# Reading a nanobody interface with RecX, swap by swap

The starting design is a nanobody that sets all three CDR loops against helices and neighbouring loops of regulatory protein RecX, from an unclassified Chloroflexota bacterium.

Target sequence: MQENSEGLLDNDETILVMVHKRIRKRAGYDLDSEDITRALGELGYPLTEDEVLEGLGHLKREGYIRAFEDTDETVRRNPRIVRYWGLEITPEGAMKAIDLMNQFRYGA

Starting nanobody: QVQLVESGGGLVQPGGRLRLSCAASGFTPGIMLMQWYRQSPGTERELVAAINIFDDSADYGDSVKGRFTISRDNAKTTVYLEMNSLKPEDTATYYCSARSRRSEYWGRGTQVTVSS

Predicted starting complex, target first:
């Protein structure tokens, strides 16, 4: 079993590639975590909204994406993130997404 | 757990056509590539075709280029291999595979026999 040298889980890699794909195809629309969840479901990936939120949080912490956060303000300490919006990909994130996709273009 | 089930194999005459199907269930995050392999007795398993899930780009083994086409259905749960202009050399057990960076999953195979 190969280790993920950058701390990315399988969910994180799948989400990052989808963010990269969706940013390249949208025109003038704000991309959010619900859009990512829907797009992954359309490809057959059984990721819940909570799993997508967890992965987007990891990607943001690692510097692969930028996003604004909506939180559940009923929690006074450590409020839970319930939505990411305004999704952007960083140069590092785009390079990582391209590298991931290239690993699967040659039938390896 | 990922389950891959191949179907559509059978006996056909040279020059004939077949369509293989690979039904996938239990699809896991991280799978980005679906493939067809084949193997005849006494030979090594050979890559036939591959499709990337995110952009549907396809790649083919040299022996089948121009004759075989890999595709996916609109529901994205089934991968197809359209086989045209079949030759006796295409006789093999055909296996569906799903791959992530860390794992590969295999079906049990379906037999294709090209014979007069």
């Amino acid at each position: 079993m190969q280790e993920n040298s950058e701390g990315l889980l399988d969910n994180d890699e799948t989400i990052l590639v989808m963010v990269h794909k969706r940013i390249r195809k949208r025109a003038g629309y704000d991309l959010d975590s619900e859009d990512i969840t829907r797009a992954l479901g359309e490809l057959g990936y059984p990721l819940t909204e909570d799993e997508v939120l967890e992965g987007l949080g990891h990607l943001k912490r690692e510097g692969y994406i930028r996003a604004f956060e909506d939180t559940d303000e009923t929690v006074r300490r450590n409020p839970r993130i319930v939505r990411y919006w305004g999704l952007e990909i960083t140069p590092e994130g785009a390079m990582k997404a391209i590298d991931l996709m290239n690993q699967f273009r040659y039938g390896a | 757990q990922v389950q891959l089930v191949e179907s559509g194999g059978g006996l056909v005459q040279p020059g004939g056509r077949l369509r293989l199907s690979c039904a996938a269930s239990g699809f896991t995050p991280g799978i980005m590539l679906m493939q067809w392999y084949r193997q005849s007795p006494g030979t090594e398993r050979e890559l036939v075709a591959a499709i990337n899930i995110f952009d549907d780009s396809a790649d083919y083994g040299d022996s089948v280029k121009g004759r075989f086409t890999i595709s996916r259905d609109n529901a994205k749960t089934t991968v197809y291999l359209e086989m045209n202009s079949l030759k006796p050399e295409d006789t093999a057990t055909y296996y569906c595979s799903a791959r992530s960076r860390r794992s590969e999953y295999w079906g049990r195979g379906t037999q294709v026999t090209v014979s007069s």

Residues are numbered sequentially along each chain, not by an antibody scheme. CDR1 makes backbone hydrogen bonds to target T14 and Y45. In CDR2, F54 lies in a largely hydrophobic patch, while in CDR3, R101 and R102 pair with acidic target residues.

Every structure and binding effect here is computed, not measured. Each step applies its swaps to the incumbent, the best design so far, and is judged against it.

## Step 1: M32F/D59K

Binder M32 touches target E13, V17 and F104, while binder D59 grazes target Y106. What do an aromatic ring and a charge reversal bring?

Prediction: The pair ranks better and becomes the incumbent. F32 keeps the old contacts and adds target T14 and L100, while K59 stays peripheral. Fuller packing by the ring is a plausible cause, though neither swap is tested alone.

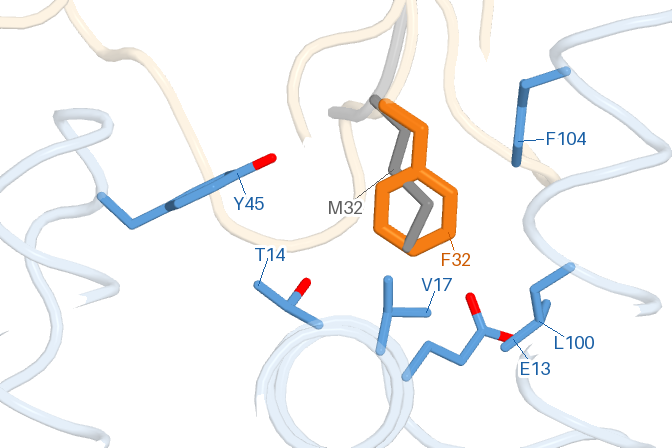
M32F near target E13, V17 and F104, with the old side chain gray, the new one orange and target residues blue. In every panel, a dashed line is a polar contact in that particular model; the discussion ignores those that don't recur across predictions.

## Step 2: P29A/N52H

In CDR1, P29 rests against target N11 and L47. In CDR2, N52 only brushes target M101 and F104. How does trimming one and enlarging the other play out?

Prediction: The variant outperforms the incumbent in silico, and both swaps carry forward. A29 adds target T14, and H52 settles against target M101 and F104. Alanine may let the loop sit closer, or histidine may fill a gap.

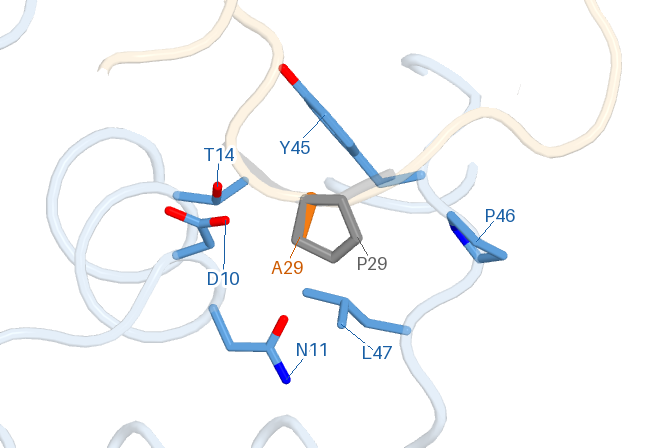
P29A beside target N11, T14 and L47.

## Step 3: F54M

Binder F54 contacts target T14, V17, M18, L43, Y45 and M101, and its backbone hydrogen-bonds to K21. Can methionine stand in?

Prediction: It ranks about the same, so the incumbent stays. M54 keeps the backbone bond and much of the packing, but loses target M18 and L43. A flexible hydrophobic chain apparently serves about as well as the ring.

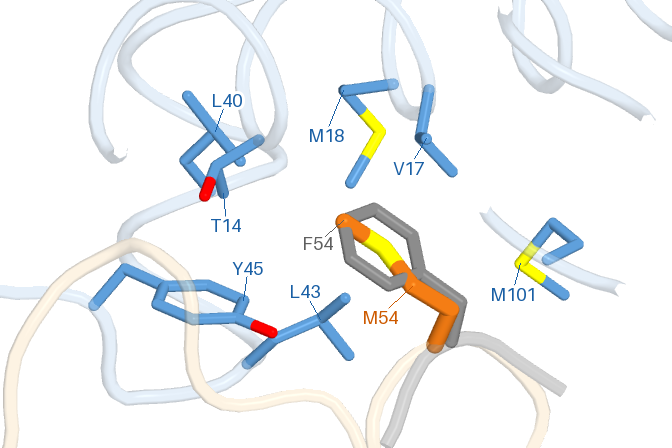
F54M among target V17, M18, L43, Y45 and M101.

## Step 4: R101T

In the incumbent, CDR3's R101 forms salt bridges with target E6 and E13 and touches Q103 and F104. What happens with a short, neutral threonine?

Prediction: The swap is predicted to strengthen binding and is kept. T101 hydrogen-bonds to target E13 and still meets F104. Exposed salt bridges often yield little net energy, and threonine may satisfy E13 without the cost of immobilizing a long side chain.

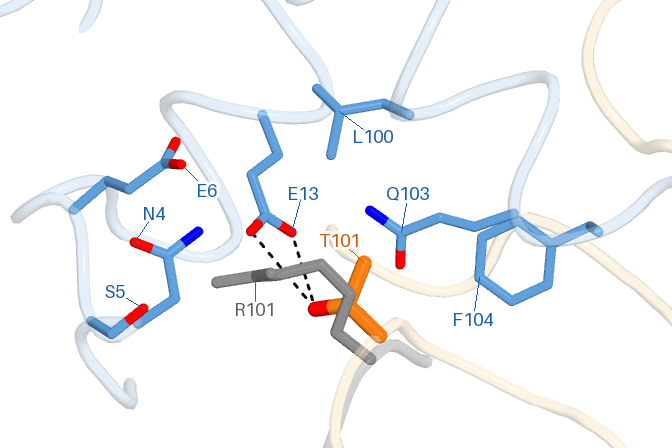
R101T with target E6, E13, Q103 and F104.

## Step 5: F27D/F54N

Binder F27 lies against target G44 and Y45, and binder F54 occupies the hydrophobic patch. What if both rings give way to small polar groups?

Prediction: The design ranks far worse, and no reliable bound arrangement emerges. Loss of nonpolar packing is the likely reason, but the blame cannot be divided between the swaps.

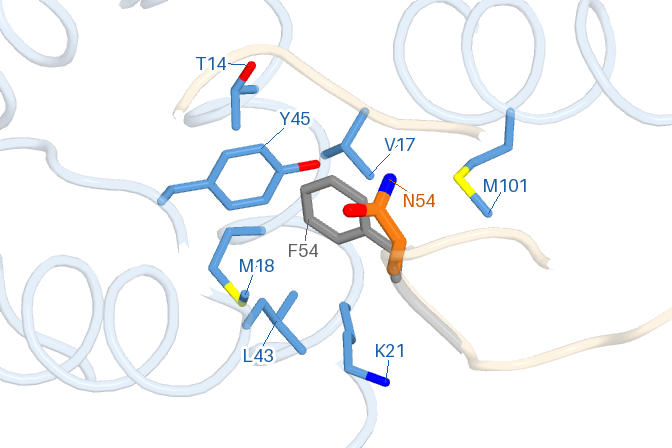
F54N, with the variant laid onto the earlier design's pose, near target V17, M18, L43 and Y45.

## Step 6: F32M/K59D/T101R

Binder F32 touches target E13, V17 and F104, binder K59 touches target A108, and binder T101 engages target E13 and F104. How does restoring all three starting residues compare?

Prediction: It is a poorer predicted binder and is set aside. M32 has the same partners as F32, D59 meets target Y106, and R101 regains a salt bridge to target E13. The result agrees with steps 1 and 4: an extra salt bridge need not mean a better design.

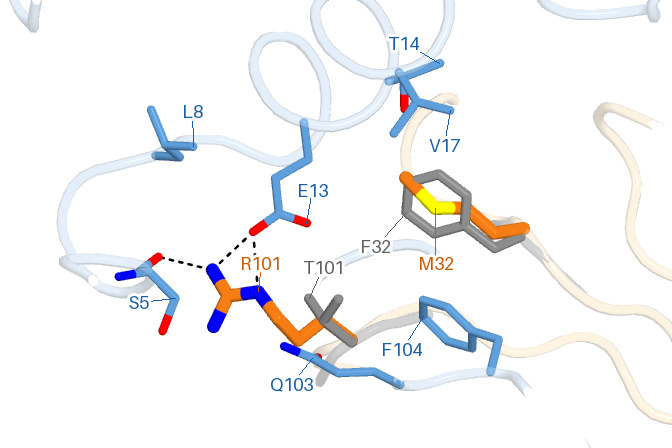
F32M and T101R around target E13, V17, Q103 and F104.

## Step 7: A29L/S103I

Binder A29 nestles against target N11, T14 and L47, while S103 in CDR3 just reaches target Q2. What does added hydrophobic bulk do?

Prediction: The variant underperforms by a wide margin in silico. L29 only skims the target, I103 has no lasting contact, and binder F27 loses target G44 and Y45. Leucine may be wedging CDR1 away from the surface.

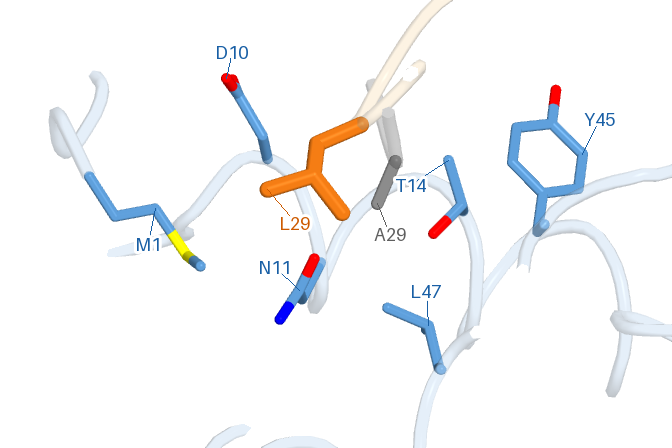
A29L near target D10, N11, T14 and L47.

## Step 8: F54K/R102Y

Binder F54 fills the hydrophobic patch. Binder R102 forms salt bridges with target D10 and E13 and touches Q2 and N4. Can the two sites trade aromatic and basic character?

Prediction: This is a far poorer predicted binder, with no dependable placement on the target. Lysine would put a charge among nonpolar residues, and tyrosine cannot form arginine's salt bridges. Either could account for the result.

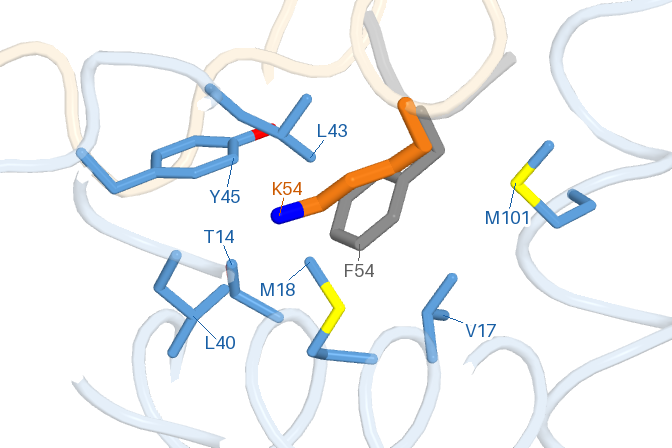
F54K, superimposed on the earlier design's pose, among target V17, M18, L40 and L43.

## Step 9: G30S

G30 in CDR1 hydrogen-bonds through its backbone to target T14. Does a small side chain matter here?

Prediction: The swap is predicted to weaken binding, so glycine stays. S30 touches and hydrogen-bonds to target D10, while the backbone bond to target T14 passes to binder A29. That shift suggests the loop must adjust to fit serine, at a cost the new bond does not repay.

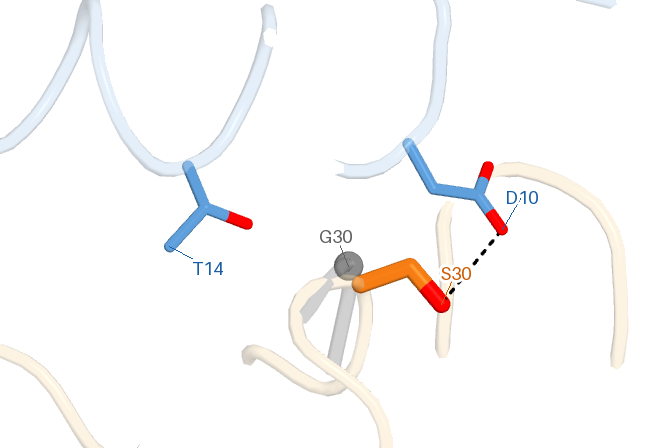
G30S with target D10 and T14.

## Step 10: A29Y/S103Y

Binder A29 adjoins target N11, T14 and L47, and binder S103 lightly touches target Q2. What does tyrosine offer at each?

Prediction: The pair ranks far worse. Y29 reaches target D10 and P46 and hydrogen-bonds to E51, while Y103 merely grazes target D10. However, binder G30 loses its backbone bond to target T14, so the new contacts probably come at the expense of the loop's seating.

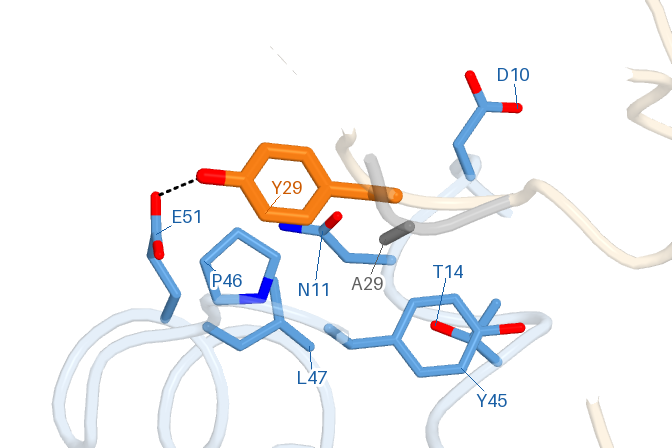
A29Y beside target N11, T14, P46, L47 and E51.

## Step 11: F54H

The neighbours of binder F54 include target V17, M18, L40, L43, Y45 and M101. How does a different aromatic ring fare?

Prediction: Histidine is predicted to weaken binding greatly, and the complex cannot be modelled with confidence. Since methionine is tolerated and this smaller, polar ring is not, the patch seems to need hydrophobicity more than aromaticity.

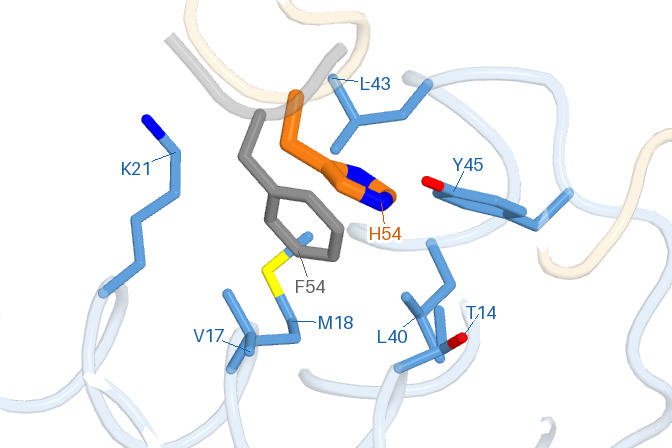
F54H, placed on the earlier design's pose, near target V17, M18, K21 and Y45.

## Step 12: A29E/G30R

Binder A29 contacts target N11, T14 and L47, next to binder G30 and its backbone bond to T14. What follows from placing opposite charges here?

Prediction: The design underperforms severely in silico, and its position on the target is uncertain. There are no contacts to explain this, but both long side chains plausibly crowd a close-fitting loop.

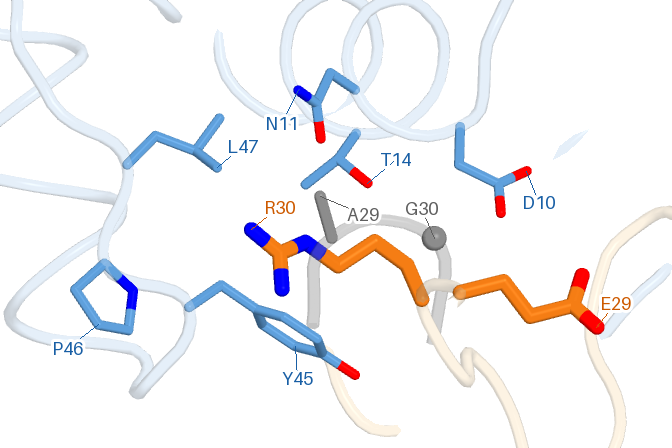
A29E and G30R with target D10, N11, T14 and L47.

## Step 13: G30L/S103G

Binder G30 bonds to target T14, whereas binder S103 hardly meets target Q2. What if CDR1 gains a side chain while CDR3 sheds one?

Prediction: The variant ranks far worse and finds no convincing bound geometry. Leucine is the likelier cause, given that even serine is unfavourable at position 30, although S103G may contribute.

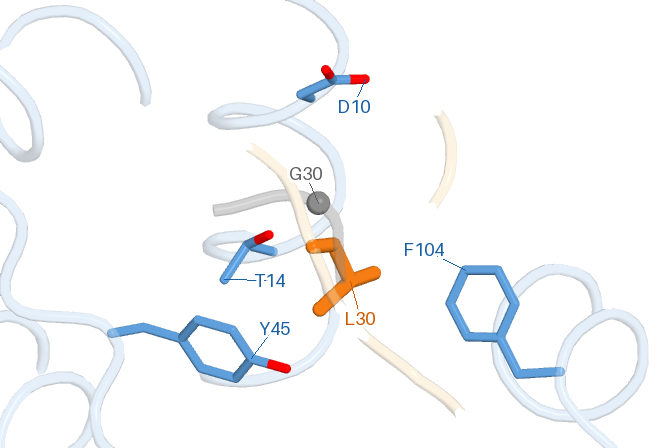
G30L near target D10, T14, Y45 and F104.

## Step 14: D55E/K59T/R99K

In CDR2, D55 brushes target K21 and M101, and K59 touches target A108. In CDR3, R99 grazes target F104. Do swaps at the rim make a difference?

Prediction: Together they give a better predicted binder, which replaces the incumbent from step 4. E55 rests against target M101, T59 has no stable contact, and K99 remains marginal. Binder I53 also gains target L43. Glutamate's longer reach may help seat CDR2, but its effect is not isolated.

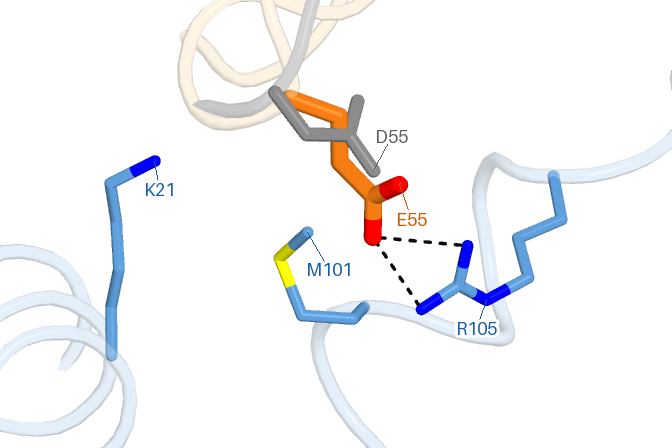
D55E with target K21, M101 and R105.

## Step 15: F27I/I53N/R102S

Binder F27 covers target G44 and Y45, binder I53 meets target L43 and Y45, and binder R102 pairs with target D10 and E13. How do smaller or more polar replacements compare?

Prediction: The trio is predicted to weaken binding sharply and is dropped. N53 hydrogen-bonds to target Y45, but I27 only skims target P46, and S102 scarcely reaches target D10. The new bond probably cannot offset the lost packing and salt bridges.

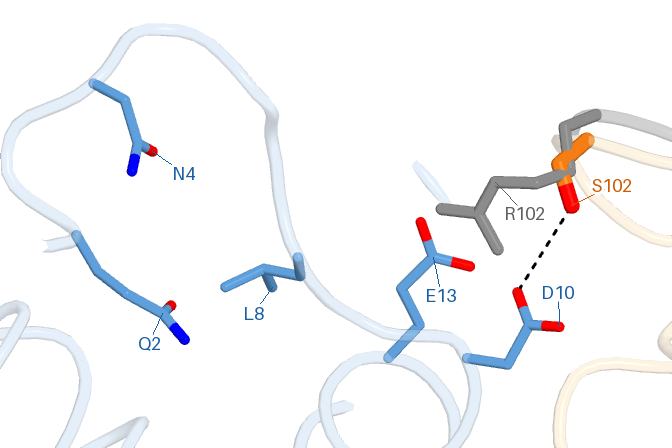
R102S near target Q2, N4, D10 and E13.

## Step 16: A29V/T101M

Binder A29 sits against target N11, T14 and L47. Binder T101 hydrogen-bonds to target E13 and touches F104. What do somewhat larger nonpolar residues do?

Prediction: They rank far worse. V29 adds target D10 and Y45, and binder M101 adds target L100 and Q103 but gives up the hydrogen bond. Binder F27, F32 and I53 lose target G44, E13 and L43, respectively. Local bulk may be disturbing the wider fit.

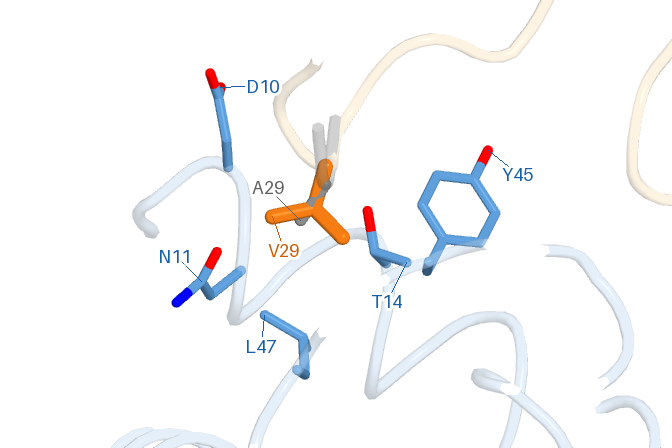
A29V beside target D10, N11, T14, Y45 and L47.

## The resulting design

The overall best is the incumbent from step 14, carrying P29A/M32F/N52H/D55E/D59T/R99K/R101T relative to the start. It ranks far better than the starting nanobody, and its interface is predicted with confidence.

Final nanobody: QVQLVESGGGLVQPGGRLRLSCAASGFTAGIFLMQWYRQSPGTERELVAAIHIFEDSATYGDSVKGRFTISRDNAKTTVYLEMNSLKPEDTATYYCSAKSTRSEYWGRGTQVTVSS

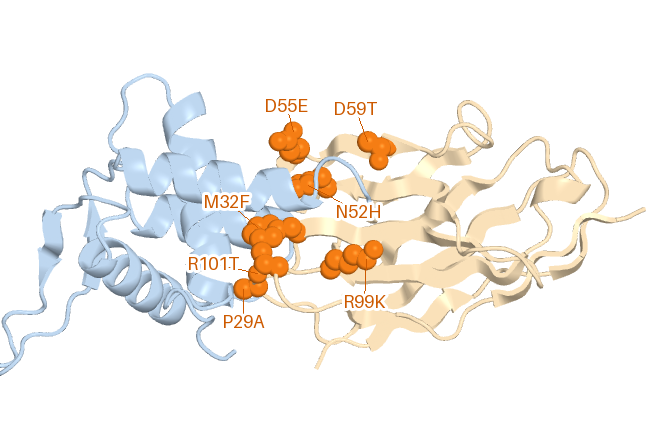
The whole final complex, with the target pale blue, the binder pale orange and side chains that differ from the start as orange spheres.

## What does RecX want from a binder?

The predictions favour a sizeable hydrophobic residue at binder position 54, facing the patch around target V17, M18, L43 and Y45. Phenylalanine and methionine both serve, whereas every variant with a polar or charged residue there ranks far worse.

In CDR1, they favour alanine at 29 and glycine at 30, with the backbone of binder G30 and I31 bonded to target T14 and Y45. The case for glycine includes a lone swap, while that for alanine rests on combined swaps. Nearby, binder F27 and I53 cover target Y45, and binder F32, L33 and H52 gather around target F104.

In CDR3, they favour threonine over arginine at 101 and support keeping R102 opposite target D10 and E13, though R102 is never changed alone. Rim positions 55, 59 and 99 appear open to adjustment.

The changes to avoid, by these predictions, are bulk at binder positions 29 and 30, polarity at 54, and new contacts that displace the existing fit.